Reading side-chain swaps in a nanobody–target interface

The target is a WYL domain-containing protein from Paenibacillus, possibly a single domain of it: MVANMGRYAGRTVEIVYIDRHDRITQRTVVVLGVGDGEVQAFCLRKREPRRFKLDRILAVSVPGGRRTG

The starting binder is a nanobody, numbered sequentially along its chain: QVQLQESGGGLVQAGGSLRLSCAASGGTSSIAVMAWFRQAPGKAREFAAGIAADGGGTDYEDSVKGRFTISRDNAKNTMYLQMNSLKPEDTAVYYCAAYLVSYSGSFYDDSYFEYWGKGTQVTVSS

Predicted complex (target, then binder):
Amino acid sequence: MVANMGRYAGRTVEIVYIDRHDRITQRTVVVLGVGDGEVQAFCLRKREPRRFKLDRILAVSVPGGRRTG
Amino acid sequence: QVQLQESGGGLVQAGGSLRLSCAASGGTSSIAVMAWFRQAPGKAREFAAGIAADGGGTDYEDSVKGRFTISRDNAKNTMYLQMNSLKPEDTAVYYCAAYLVSYSGSFYDDSYFEYWGKGTQVTVSS
């Protein structure tokens, strides 16, 4: 279980998630908020907000290197 | 609360270009995602392009990939959609949308911190 997903609010992250079909997936999402055992995030690939169960999130990473702006 | 104002729509010949703008005002520091949706006559509103406010990426509907480019000026809180090689089927009302971070712990369905502009008409003539 990934601790304190709320610290990623407003950030684009990659999550490793086990879906309802027991498949391990990697998804790029923008975190909107956390509560009630779920993360609400916007999944650009699905083009909509999605809810992810915290106990199904196996890992979180911030995508590598930002170019200086 | 966030207010969104679209501009840049109009009439253009097929093969032409337009640039849409969406200016955001109000509580804009909470914006996590901005997106363009479009609704053609008689069709459901559909996603066209989206951009993460933190610079983490963009995505596009397949029918516009390679022709449309979304960008954002964070200093001005303005999102743009550059539309090139326009086709009559791109005719639609284009809506700006913003999705906000919730710091209050409100974790509801997919519309609770979703804000929309009033739309701008794009008409592409053959």

Every structure and binding effect described here is computed, and none has been measured.

Is binding lost with D54N? Yes, predicted binding declines. In CDR2, the binder's D54 rests against target R11 and T12 and hydrogen-bonds to T12, backbone included. With asparagine, the complex cannot be placed reliably. The two side chains are nearly the same size, so aspartate's charge or its accepting oxygens probably matter. The starting design remains the incumbent, our best so far.

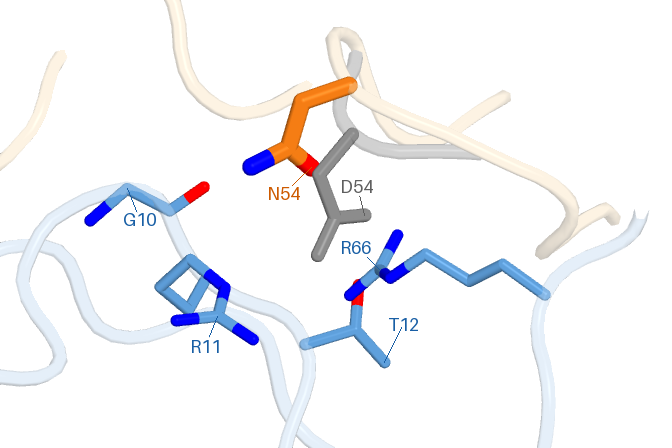
D54N is overlaid on the earlier pose near target G10, R11 and T12, with the old side chain gray, the new one orange and the target blue, as in all close-ups. The close-ups each come from a single predicted structure, whose polar contacts are dashed; a bond that most other predictions lack is treated as absent in the text.

Do G56F and V101I together make the association less stable? No, modelled stability is about the same. Phenylalanine in CDR2 reaches target T12 and R67, where glycine only brushed T12, and isoleucine in CDR3 adds target G10 to valine's contact with A9. But the binder repositions, and its F107 leaves target G33 and V34. Gains and losses may cancel, and neither swap is kept.

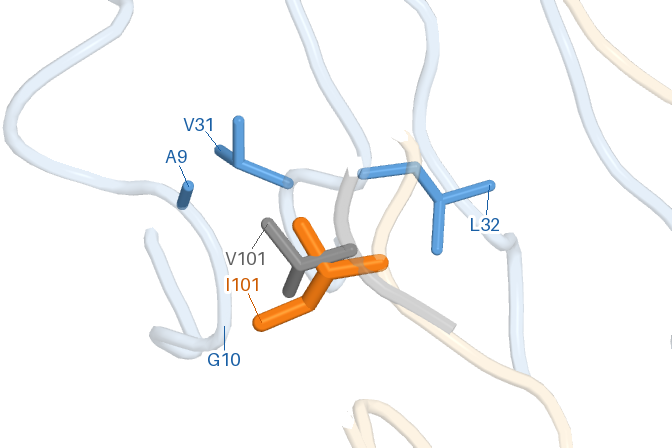
V101I is shown with target A9, G10, V31 and L32.

How does binding shift, if at all, with L100I and V101P? In the prediction, it hardly shifts. CDR3 position 100 loses its faint touch on target L32, while position 101 moves from target A9 to L32. As the binder resettles, its V33 trades target V30 for L44, its S102 loses a backbone hydrogen bond to L32, and its F107 leaves V34. The rearrangement brings no advantage, so the incumbent stays.

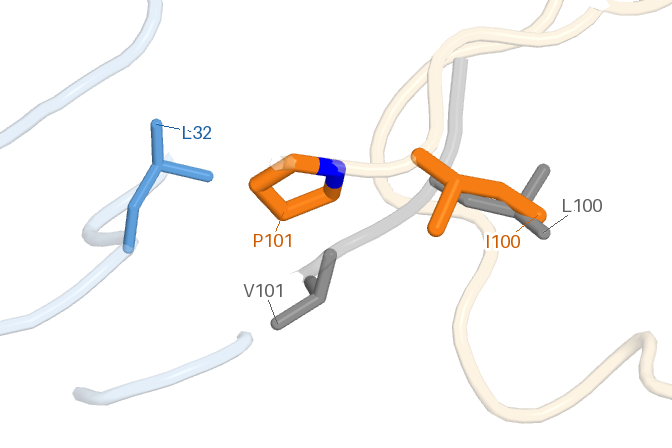
V101P and L100I appear beside target L32, with the old binder overlaid on the new pose.

Does A32M make the binder stick better? No, it makes predicted binding worse. The binder's A32, in CDR1, lies close to target G10, V30, V31 and L32, touching them only lightly. Methionine yields no dependable binding arrangement, which suggests too little room for a long side chain. Alanine stays.

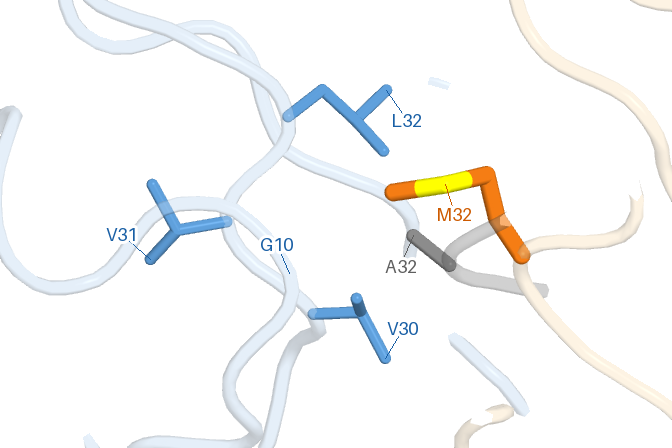
A32M is shown with target G10, V30, V31 and L32.

If F107W were made, would binding suffer? No, it would be expected to hold steady. The CDR3 phenylalanine lies along target G33, V34 and G35, while the larger tryptophan finds no consistent partner. This design apparently depends little on that ring's contacts. The swap is not kept.

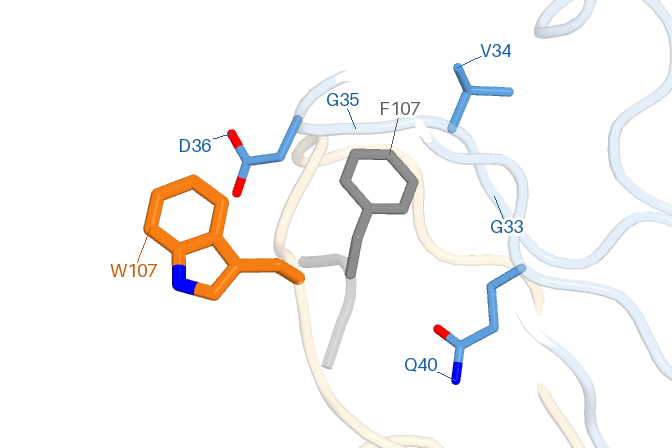
F107W is shown with target G33 through D36 and Q40.

Is binding preserved in the S106L variant? It is preserved and improved, by prediction. Serine at this CDR3 position has no lasting contact, whereas leucine covers target G33, V34, G35 and Q40. The binder's Y103 also gains contact with target A9. Glycines leave a strand's backbone exposed, plausibly offering a surface for a larger nonpolar side chain. This variant becomes the incumbent.

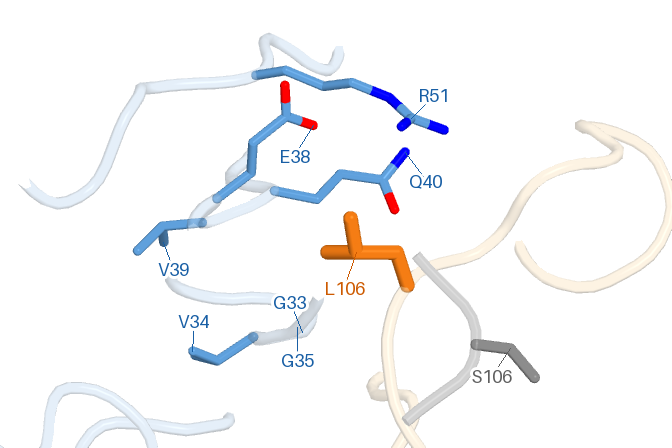
S106L is shown with target residues including G33, V34, G35 and Q40.

Is binding lost with L100A? Yes, predicted binding declines sharply. The binder's L100 only grazes target L32, yet alanine leaves the complex without a credible pose. So slight a contact does not explain the loss. Since isoleucine is tolerated in the earlier pair, hydrophobic bulk here may support the CDR3 loop itself. Leucine stays.

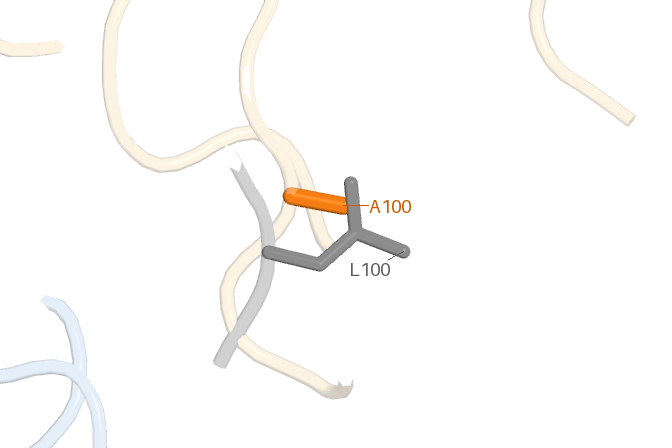
L100A is shown, with no target residue near enough to draw.

Does L106T make the association less stable? Yes, the modelled association becomes less stable. Threonine keeps none of leucine's hold on target G33, V34, G35 and Q40. The binder's Y103 also leaves target A9, and the backbone of its F107 loses a hydrogen bond to target R51. Like serine, threonine seems too short and polar for this spot, and the incumbent stands.

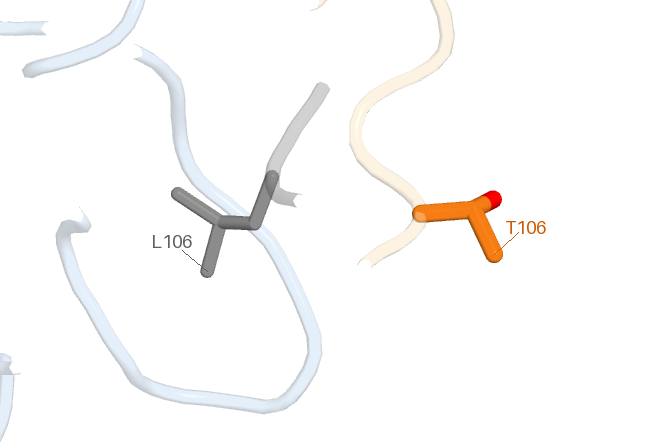
L106T is shown with the old binder overlaid on the new pose and no target residue in drawing range.

What happens to binding with D59R? The prediction shifts far downward. The binder's D59, in CDR2, leans on target L44 and forms a salt bridge with R47. With arginine, no trustworthy pose emerges. The likely cause is that an attraction has been replaced by a long, positive side chain facing another positive charge. Aspartate is retained.

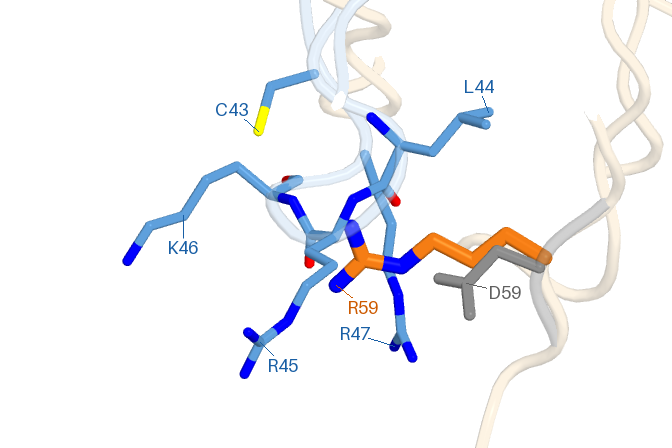
D59R is overlaid on the earlier pose beside target C43, L44, R45, K46 and R47.

Would you say Y108N makes the binder stick better? No, predicted binding stays roughly where it was. The CDR3 tyrosine hydrogen-bonds to target D36, while asparagine makes no regular contact. A salt bridge between binder E61 and target R47 also disappears. Neither link looks essential, perhaps because water can satisfy these polar groups instead. The incumbent is unchanged.

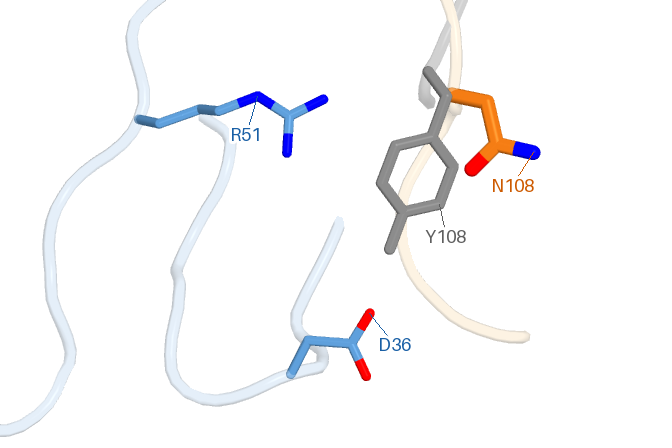
Y108N is shown with target D36 and R51.

If Y103F were made, would binding suffer? Yes, it would be expected to suffer. Both rings sit against target A9 from CDR3, so the contacts do not explain the difference. The missing hydroxyl may matter for solvation or loop shape, but that is conjecture. Tyrosine stays.

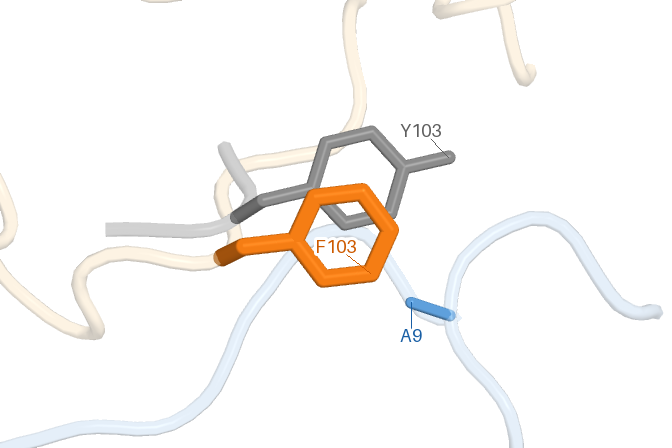
Y103F is shown beside target A9.

Is binding preserved in the D54L variant? No, it is greatly reduced in the prediction, and the binder has no convincing placement. Leucine's side chain cannot make aspartate's hydrogen bonds to target T12 or offer a negative charge beside R11. With asparagine faring poorly and leucine worse still, this site appears to want both polarity and charge. The swap is dropped.

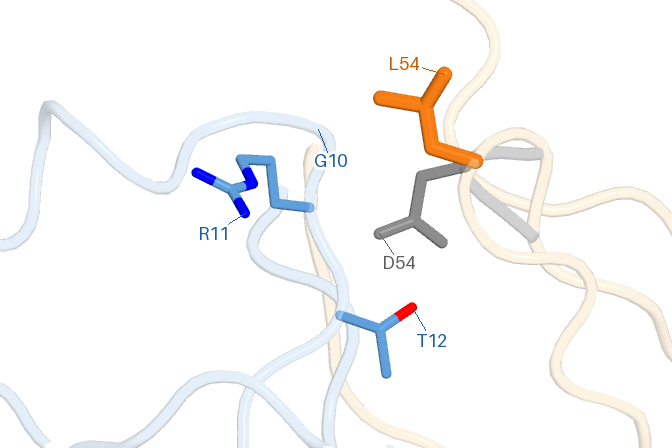
D54L is overlaid on the earlier pose near target G10, R11 and T12.

Is binding lost with Y99I and S102N? No, a large gain is predicted. At CDR3 position 99, tyrosine contacts target F42 and P49, whereas isoleucine contacts L32 and F42. Asparagine at 102 keeps serine's backbone-to-backbone hydrogen bond with target L32. Binder F107 and Y112 also close onto L32, and binder D59 reaches target R45, although binder V33 leaves F42. Better burial of the hydrophobic L32 is a reasonable explanation, but neither swap can be credited alone. Both enter the new incumbent.

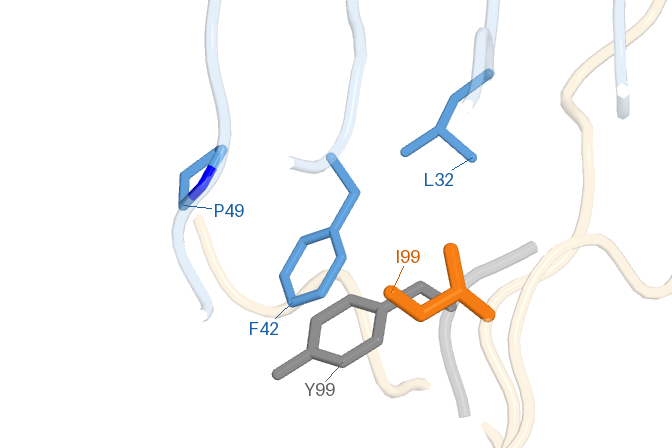
Y99I is shown with target L32, F42 and P49.

Do Y108P and S111R make the association less stable? No, the modelled association becomes more stable. In CDR3, position 108 exchanges a glancing contact with target D36 for one with R51. Arginine at 111 lies against target L32, where serine had no stable contact. Binder V101 gains target G10 and L32, and framework F47 gains target L44, while binder Y112 leaves L32 and P49. Arginine's aliphatic stem may cover L32 and proline may stiffen the loop, though their effects cannot be separated. The pair is carried forward.

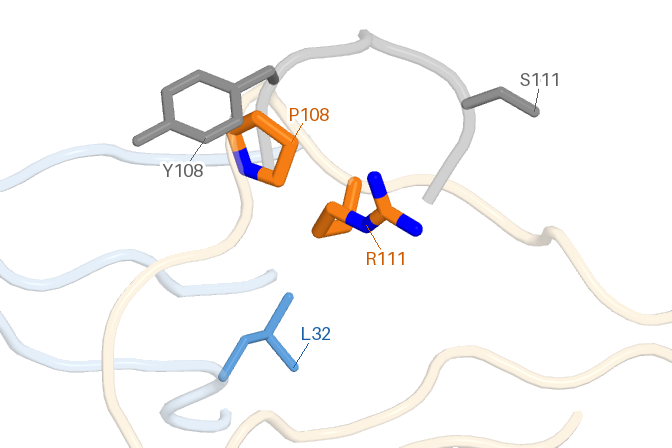
S111R and Y108P appear beside target L32, with the old binder overlaid on the new pose.

How does binding shift, if at all, with G56H and Y103L? The prediction shifts downward. Histidine reaches target T12 and P63, beyond glycine's light touch on T12, and binder Y112 regains target P49. Leucine, however, loses tyrosine's contact with target A9. The earlier Y103F result makes position 103 a suspect, but histidine may share the blame. Neither swap is kept.

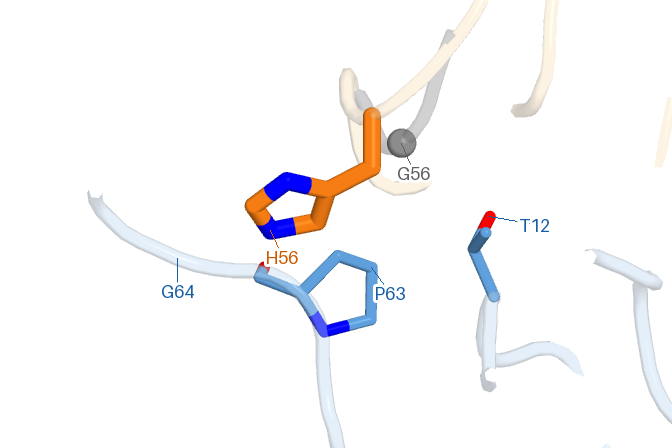
G56H is shown with target T12, P63 and G64.

Does L106I make the binder stick better? No, predicted binding is about level. The incumbent's leucine lies on target V34, G35, D36 and Q40, while isoleucine has no persistent contact. Binder V101 also leaves target G10 and L32, and binder Y103 leaves A9. However, the neighbouring F107 settles onto target G33, V34 and Q40, which may compensate. Leucine remains.

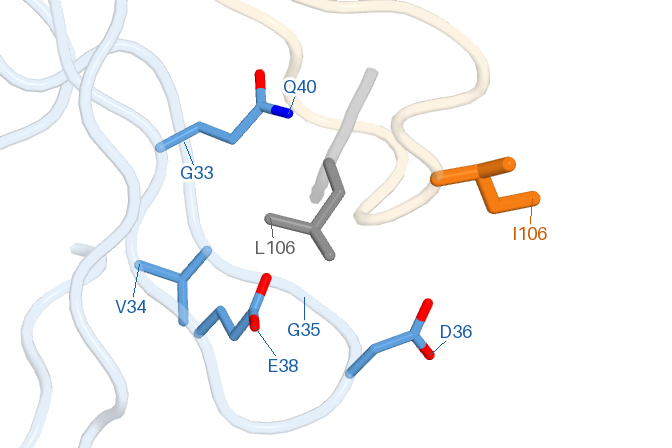
L106I is shown with target G33 through D36, E38 and Q40.

If D54N and R111E were made together, would binding suffer? Yes, it would be expected to suffer. Asparagine gives up aspartate's grip on target R11 and T12 for a hydrogen bond to the G10 backbone, and glutamate loses arginine's contact with target L32. Binder V101 leaves target G10 and L32, and binder D109 loses its backbone hydrogen bond to Q40, although binder F107 and Y112 gain contacts. Because D54N alone is unfavorable earlier, we cannot assume R111E is responsible. The incumbent holds.

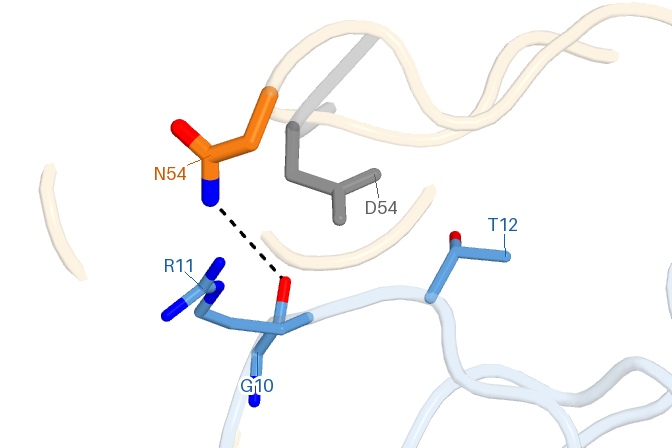
D54N is shown with target G10, R11 and T12.

Is binding preserved in the variant with L100D and F107S? No, predicted binding is much reduced. Aspartate, like leucine, only skims target L32. Serine loses phenylalanine's contact with L32 and its backbone hydrogen bond to target Q40. The binder moves, making some new contacts but pulling its V101 off target G10 and L32 and its Y103 off A9. Making two hydrophobic residues polar may disorganize CDR3, though their shares are unknown. Both swaps are set aside.

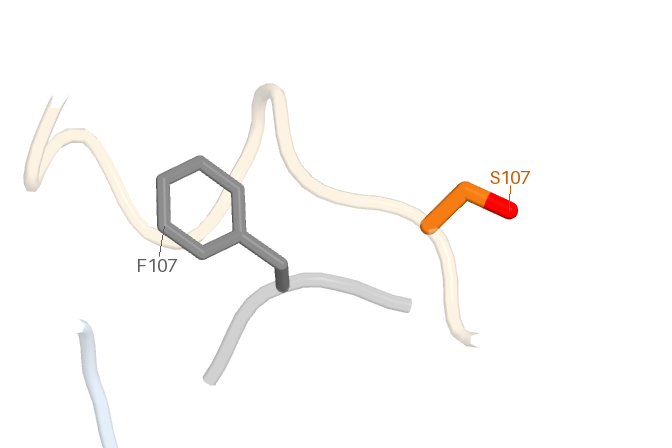
F107S is shown with the old binder overlaid on the new pose and no target residue close enough to draw.

Is binding lost with A32F and F113W? Yes, predicted binding falls steeply. Phenylalanine at binder position 32 presses on target G10 and V30, where alanine just brushed V30 and L32. Tryptophan in CDR3 keeps the old ring's contact with target F42, while binder F47 leaves target L44. Crowding at 32 would agree with A32M, but tryptophan may contribute too. The incumbent stays.

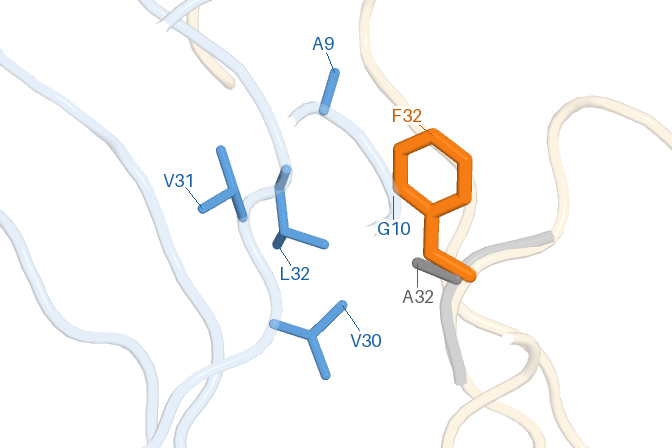
A32F is shown with target A9, G10, V30, V31 and L32.

Which design comes out best overall? It carries Y99I, S102N, S106L, Y108P and S111R, all in CDR3. It is predicted to bind far better than the start, with a confidently modelled interface: QVQLQESGGGLVQAGGSLRLSCAASGGTSSIAVMAWFRQAPGKAREFAAGIAADGGGTDYEDSVKGRFTISRDNAKNTMYLQMNSLKPEDTAVYYCAAILVNYSGLFPDDRYFEYWGKGTQVTVSS

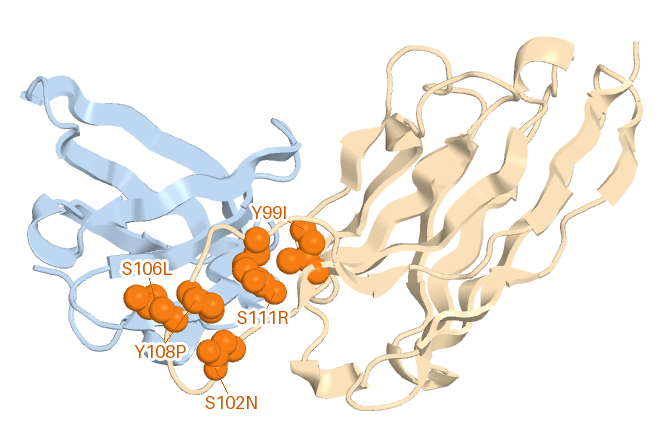
The final complex shows the target in pale blue, the binder in pale orange and the changed side chains as orange spheres.

So what does this target want from a binder? The predictions favor nonpolar cover for target L32 and F42. Binder I99 touches both, V101, F107 and R111 gather around L32, and Y112 and F113 meet F42. Backbone hydrogen bonds run alongside, from binder N102 to target L32, G105 to V34, F107 and D109 to Q40, and Y60 to R47. Leucine at binder position 106 suits the target surface around V34, G35 and Q40, with isoleucine tolerated.

Around that center, the predictions favor aspartate at binder position 54 for target R11 and T12, and at 59 for target R47. Binder D110 also pairs with target R51, though no variant tests it. They favor a small residue at binder position 32, hydrophobic bulk at 100 and tyrosine at 103. They argue against removing the charge at 54, reversing it at 59, enlarging 32, shrinking 100, or placing a small polar side chain at 106.